A binder for this site on a CheY-like response regulator receiver domain from Methanomicrobiales faces a mixed chemical problem. The helical surface offers methionine, isoleucine, leucine and tyrosine side chains to cover, but they lie among glutamates, arginines and a lysine, which need either water or polar partners. Beside them, a glycine-rich loop offers mostly backbone.

The target sequence is: MAYRILLMDDEPAICEITGILLKKLGYDPTIAVTGEEALAEYKKGRENGNPYDVIILDLTIPGGMGGREVISIIRESDPDVKVLVSSGDLSDPAIISYADYGFSGVLAKPYNKVGLDQAIKSVLSS

The starting binder is a 116-residue nanobody: EVQLQASGGGLVQAGGSLRLSCAASRSLDDFAFPGWYRQAPGKQRELVASILRDGYENYPDSVKGRFAISRDNAENTVYLQMNSLKPEDTAVYYCNTYENVDGEFWGQGTQVTVSS

Predicted starting complex, target first:
Amino acid sequence: MAYRILLMDDEPAICEITGILLKKLGYDPTIAVTGEEALAEYKKGRENGNPYDVIILDLTIPGGMGGREVISIIRESDPDVKVLVSSGDLSDPAIISYADYGFSGVLAKPYNKVGLDQAIKSVLSS
Amino acid sequence: EVQLQASGGGLVQAGGSLRLSCAASRSLDDFAFPGWYRQAPGKQRELVASILRDGYENYPDSVKGRFAISRDNAENTVYLQMNSLKPEDTAVYYCNTYENVDGEFWGQGTQVTVSS
Repeated sequence: MAYRILLMDDEPAICEITGILLKKLGYDPTIAVTGEEALAEYKKGRENGNPYDVIILDLTIPGGMGGREVISIIRESDPDVKVLVSSGDLSDPAIISYADYGFSGVLAKPYNKVGLDQAIKSVLSS
Repeated sequence: EVQLQASGGGLVQAGGSLRLSCAASRSLDDFAFPGWYRQAPGKQRELVASILRDGYENYPDSVKGRFAISRDNAENTVYLQMNSLKPEDTAVYYCNTYENVDGEFWGQGTQVTVSS
């Protein structure tokens, strides 16, 4: 059975390319383009007894909840799910001190297939 | 069973200011974060401000620098200070909060109308 990955990112090119890379790596991706969609998918997985194994949250979603907001809601009731924060701004406190925000690891942008796989495997083994 | 009471809306001229209030029926420390959304006629509801427990504030570019969210834990109240108001800020404003992924709560809307 393939690990289920939820990706939250509002950029269509990133969603398309990352979805393809995840499938080629043998993962089962689902895409959310807003924080609200990501929370809805997370809840659906828990309710259906098929939770996501890793969630990847873009740090910033214009006009909506980004990774900081989404992780704060999830961690109120789920201390265990593995969550990667993704950003191109590596100087952001949420990236530097990701564990303090409840993130399990970082997926720095830009990333390729190898970097994506390494980040996912790192949080799955922890 | 969480009640949020939003108030402070009204009619104001462009360039003016308003302060919205959202009183919660429980301690603000019970929630991940409070926030303010707005919905103009014919538009989707959009986030205009949120404030996390650590004080991190999130604003869209359209209001950044003009709107400021704050909280008063002693009064269980969240504020939205709106300065330099523009006609495009005209909307119904809603406060909300999350207890967790299953506990999303919304206040009644308060109308803000900005005339030119």

All structures and outcomes here are computed by prediction, and none comes from a binding measurement. Residues are numbered sequentially along each chain, without an antibody numbering scheme. Each variant is built on the best design so far, called the reference, and compared with it.

At the start, the binder's Phe33 in CDR1 and Tyr98 in CDR3 cover target Met65 and Ile73. CDR2 lies against target Arg68 and Glu69, and its Arg53 forms a salt bridge with target Glu76.

The first swap, Tyr56Met in CDR2, gives a poorer predicted binder. The tyrosine lies against target Arg68 and hydrogen-bonds to it, whereas methionine only grazes target Tyr101. Binder Leu52 also loses touch with that arginine. New contacts elsewhere, including a backbone hydrogen bond to target Gly63, apparently do not make up for uncovering it.

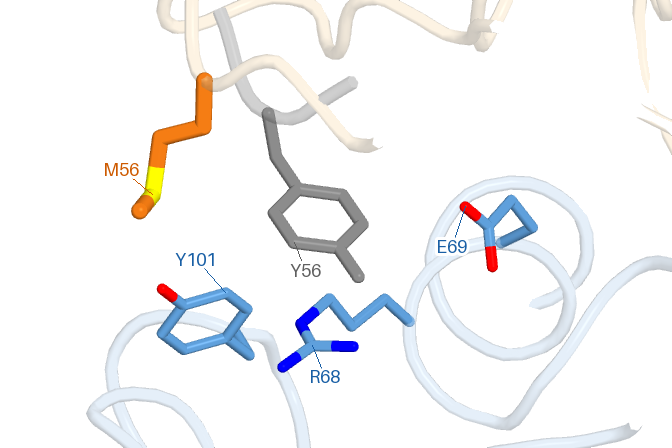
Tyr56Met near target Arg68, Glu69 and Tyr101, with the old side chain in gray, the new one in orange and target residues in blue. The close-ups each come from a single predicted structure, whose polar contacts are dashed; a bond that most other predictions lack is treated as absent in the text.

Val101Thr, in CDR3, makes a far poorer predicted binder. Valine rests against target Tyr42, Ile73 and Ile74, while the threonine variant cannot be placed reliably on the target. The two side chains are similar in shape, so the likely cost is putting a hydroxyl where a methyl meets nonpolar surface.

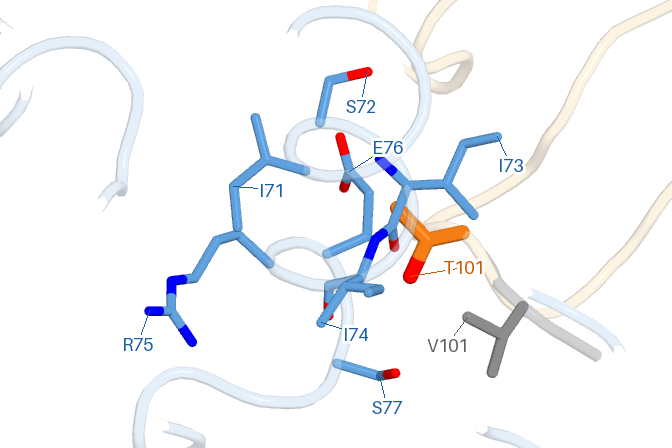
Val101Thr, overlaid on the reference pose, beside the target stretch from Ile71 to Ser77.

With Asp102Glu, next along CDR3, the nanobody is a much poorer predicted binder. The aspartate sits near the like charge of target Glu47, and the variant has no dependable pose. A longer acid might aggravate the repulsion, but there are no new contacts to confirm this.

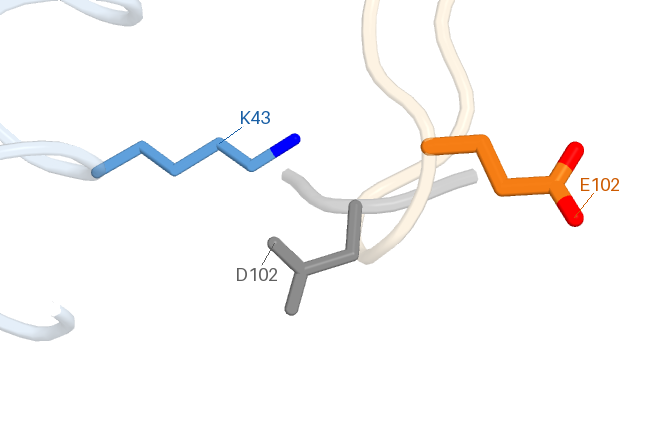
Asp102Glu shown with target Lys43.

The CDR2 swap Leu52Lys yields a far poorer predicted binder. Leucine lies across target Arg68 and Glu69, and with lysine the binding geometry becomes uncertain. Although lysine could in principle pair with the glutamate, it would also bring positive charge near the arginine and give up a compact, branched surface.

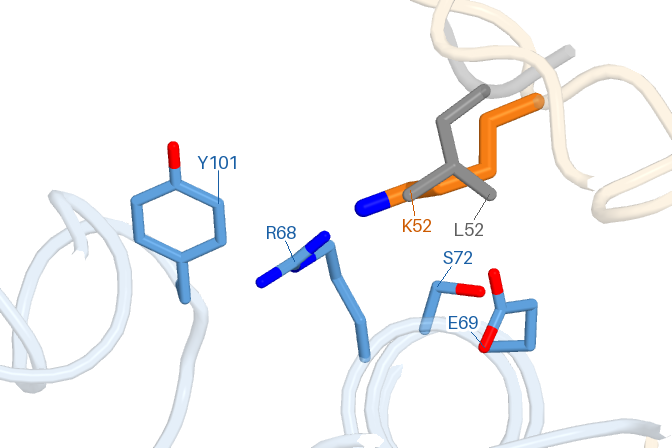
Leu52Lys among target Arg68, Glu69, Ser72 and Tyr101.

Asp54Phe, also in CDR2, is a much poorer predicted binder. The aspartate only brushes target Tyr101, and the variant finds no convincing placement, so the contacts do not explain the drop. The aspartate may support the loop's turn or complement nearby positive charge.

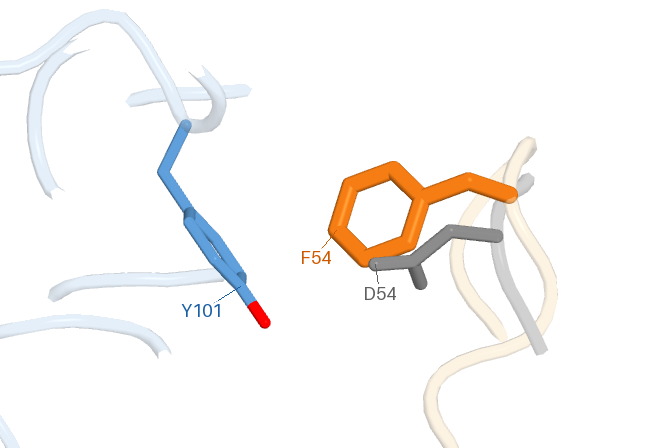
Asp54Phe shown with target Tyr101.

Combining Leu52Tyr in CDR2 with Val101Ile in CDR3 produces a far poorer predicted binder, and the starting design remains the reference. Both swaps enlarge side chains already in contact, the leucine with target Arg68 and Glu69 and the valine with the patch around target Ile73. Crowding is plausible, but no reliable pose emerges and neither swap can be blamed alone.

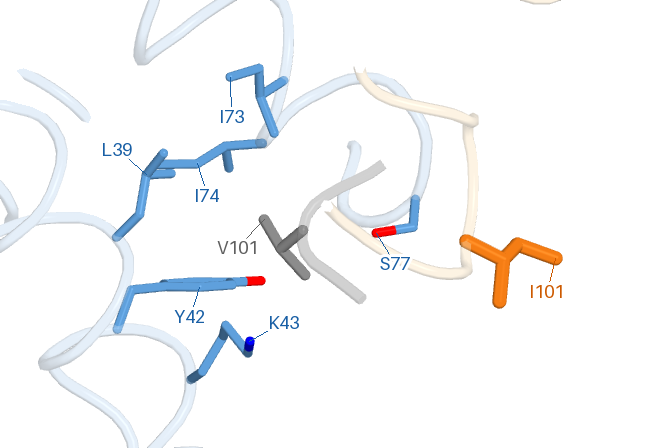
Val101Ile, overlaid on the reference pose, near target Leu39, Tyr42, Ile73 and Ile74.

Phe33Leu in CDR1 together with Tyr56Trp in CDR2 gives a better predicted binder, and both swaps enter the reference. Leucine keeps the phenylalanine's contacts with target Met65, Glu69 and Ile73. Tryptophan gives up the hydrogen bond to target Arg68 but stays against it, and framework Leu47 gains contact with target Gly63. A broad aromatic face generally suits arginine, though this variant cannot divide the credit.

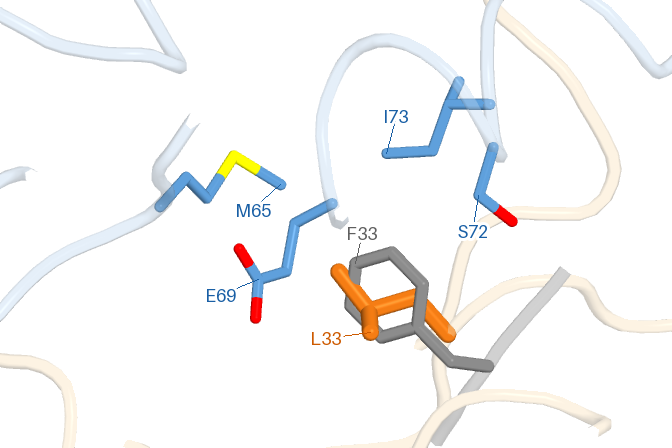
Phe33Leu facing target Met65, Glu69, Ser72 and Ile73.

The variant carrying Trp56Gln in CDR2 and Tyr98Arg in CDR3 is a poorer predicted binder. Glutamine both touches and hydrogen-bonds to target Arg68. However, where Tyr98 spans target Leu39, Met65 and Ile73, arginine retains only Ile73. Losing either aromatic surface could outweigh the polar gains, which include a salt bridge from binder Asp102 to target Lys43.

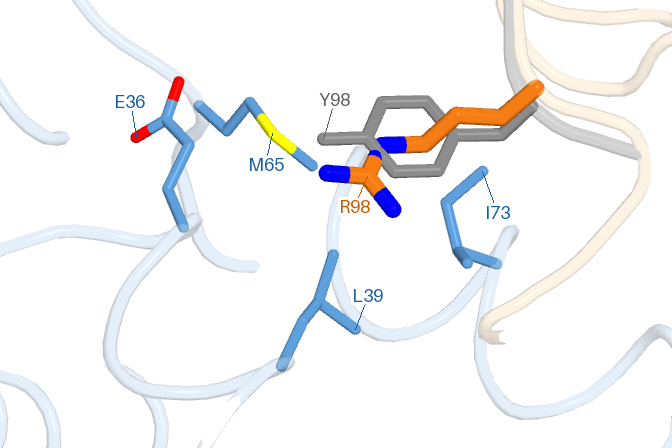
Tyr98Arg with target Glu36, Leu39, Met65 and Ile73.

Leu33Phe, which restores the original CDR1 residue while keeping Trp56, makes a poorer predicted binder. Either side chain meets target Met65, Glu69 and Ile73, and the variant even adds hydrogen bonds elsewhere, so the contacts offer no clear cause. The comparison does show that leucine is preferred in this background, and it stays.

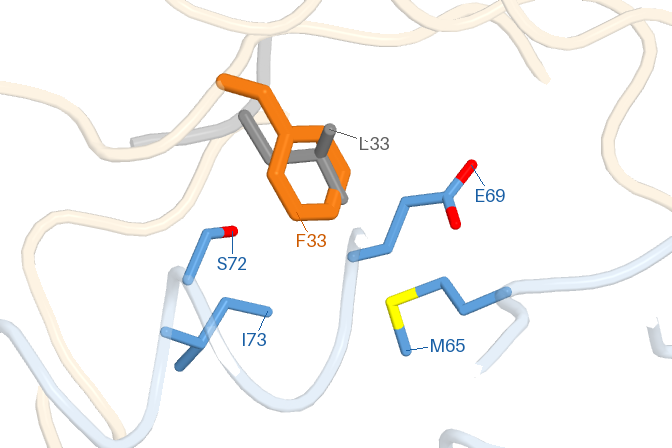
Leu33Phe beside target Met65, Glu69, Ser72 and Ile73.

Pro34Met in CDR1 is a better predicted binder and becomes the reference. Neither residue contacts the target consistently, and the differences appear elsewhere. Binder Tyr37 settles against target Glu36, binder Ser50 hydrogen-bonds to target Glu69, and binder Leu47 trades simple contact with target Gly63 for a backbone hydrogen bond. Replacing proline frees the backbone and restores an amide hydrogen, which may reseat the binding face. Those hydrogen bonds also occur in poorer variants, so they are unlikely to be the whole explanation.

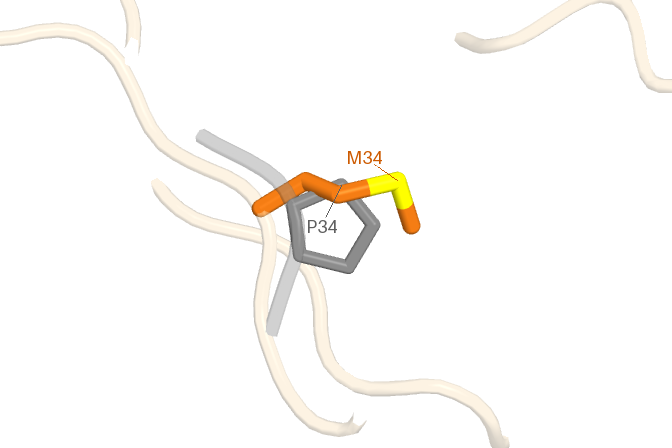
Pro34Met, with no target residue close enough to draw.

Asn58His in CDR2 leaves predicted binding about the same, and the reference keeps asparagine. Both residues touch target Glu69 and hydrogen-bond to it, suggesting that either donor can serve this carboxylate.

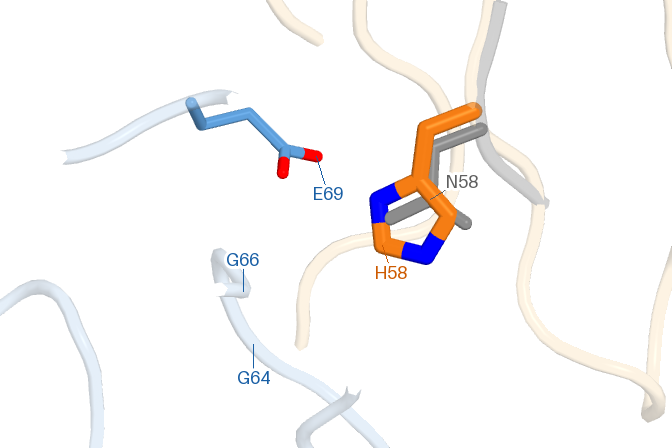
Asn58His near target Gly64, Gly66 and Glu69.

With Leu52Trp in CDR2, the design is a far poorer predicted binder. Tryptophan still reaches target Arg68 and Glu69, but the salt bridge that binder Asp54 now makes with Arg68 in the reference disappears. In CDR1, Ala32 loses target Ile73 and Leu33 loses target Met65. The large ring seems to keep its own contacts by displacing its neighbours.

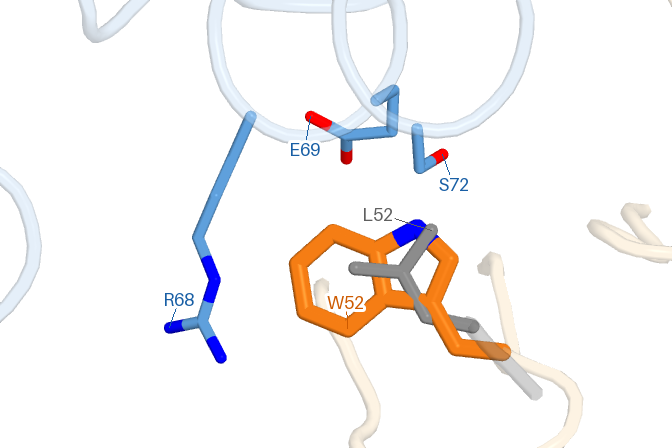
Leu52Trp against target Arg68, Glu69 and Ser72.

The CDR3 swap Asn100Lys gives a poorer predicted binder. Old and new side chains alike only skim target Ile73, Glu76 and Ser77, and lysine forms no salt bridge with the glutamate. The contacts leave the loss unexplained.

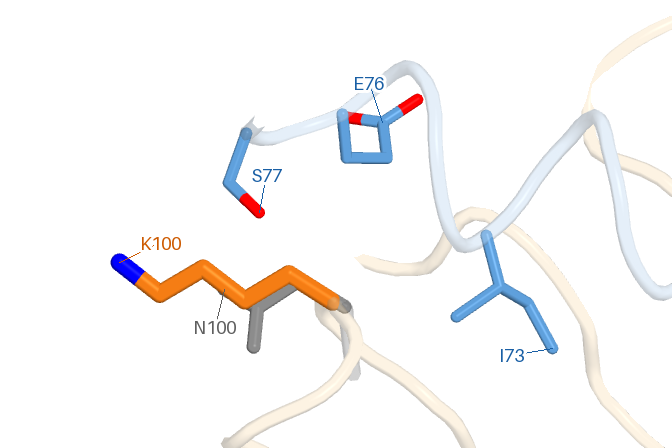
Asn100Lys near target Ile73, Glu76 and Ser77.

Ser50Val in CDR2 is a roughly equivalent predicted binder and is not carried forward. A hydrogen bond to target Glu69 becomes a packing contact, while binder Leu47 reaches target Met65 and binder Leu52 reaches target Ser72. Binder Asn58 loses its packing against the glutamate, and the gains and losses may simply cancel.

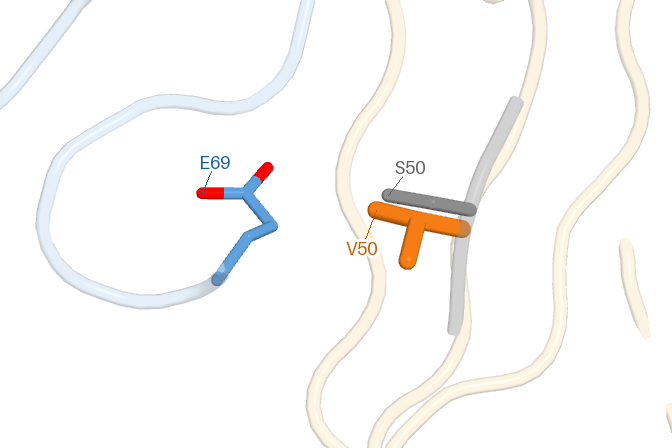
Ser50Val beside target Glu69.

Pairing Trp56Tyr in CDR2 with Asp102Leu in CDR3 results in a poorer predicted binder. In this reference the tryptophan covers target Arg68 and Glu69, whereas tyrosine covers only the arginine. Leucine touches target Lys43 and removes the like-charge pairing with target Glu47, but it forfeits the aspartate's salt bridge to target Arg46. Binder Ser50 also loses its hydrogen bond to target Glu69. Either swap could be responsible.

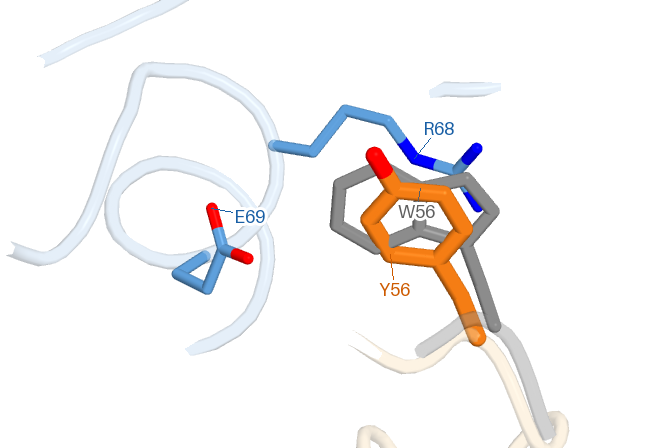
Trp56Tyr with target Arg68 and Glu69.

Leu33Phe, now made next to Met34 in CDR1, gives a better predicted binder and is kept. The position still contacts target Met65, Glu69 and Ile73, while binder Leu47 gains target Met65 and binder Asn58 packs less closely with target Glu69. Similar shifts accompany the neutral Ser50Val, so they hardly explain the gain. Since the same swap is unfavorable beside Pro34, the neighbouring residue probably changes how the ring is seated.

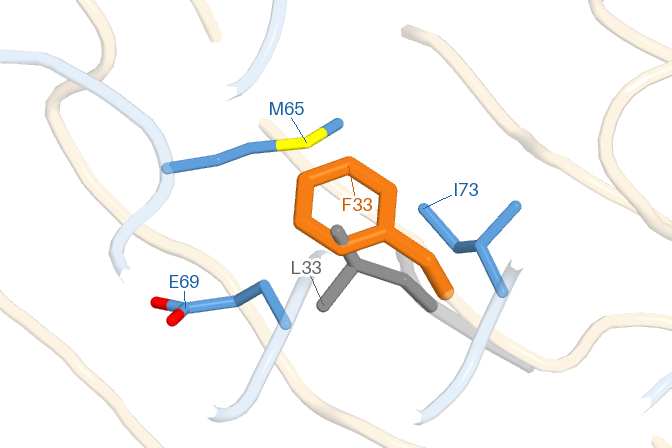
Leu33Phe facing target Met65, Glu69 and Ile73.

This variant is the best design overall. It differs from the start only by Pro34Met and Tyr56Trp, yet it is a far better predicted binder, with a confidently modelled interface.

Its sequence is: EVQLQASGGGLVQAGGSLRLSCAASRSLDDFAFMGWYRQAPGKQRELVASILRDGWENYPDSVKGRFAISRDNAENTVYLQMNSLKPEDTAVYYCNTYENVDGEFWGQGTQVTVSS

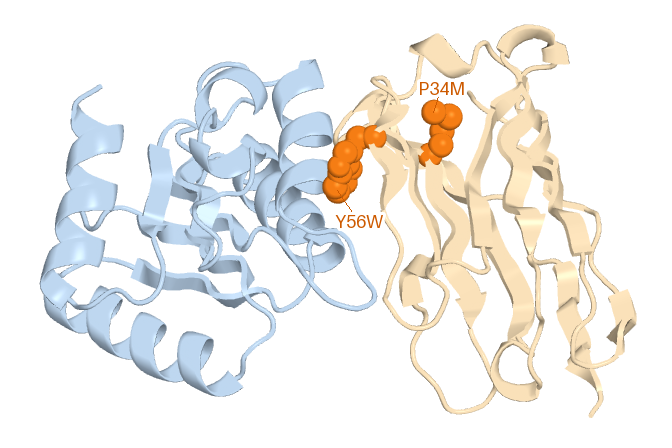
The whole final complex, with the target in pale blue, the binder in pale orange and the side chains that differ from the start as orange spheres.

Against this target, the predictions favor a nonpolar centre with polar partners around it. Aromatic Phe33 and Tyr98 on the binder cover target Met65 and Ile73, and the small, nonpolar Val101 meets target Tyr42. Over target Arg68 and Glu69, the favored arrangement is a broad aromatic at binder position 56 and a compact leucine at 52, with either asparagine or histidine donating a hydrogen bond from 58. At the rim, binder Arg53, Asp54 and Asp102 pair with target Glu76, Arg68 and Arg46 respectively. The framework contributes too, through hydrogen bonds from Tyr37 to target Glu36 and from the Leu47 backbone to target Gly63.

The predictions disfavor positive charge or a large ring at binder position 52, methionine at 56, lysine at 100 and a hydroxyl at 101, as well as phenylalanine at 54 or the longer acid at 102. They prefer methionine to proline at 34, even without steady target contact, and that choice reverses the preference between leucine and phenylalanine at 33, so these two positions are best judged together.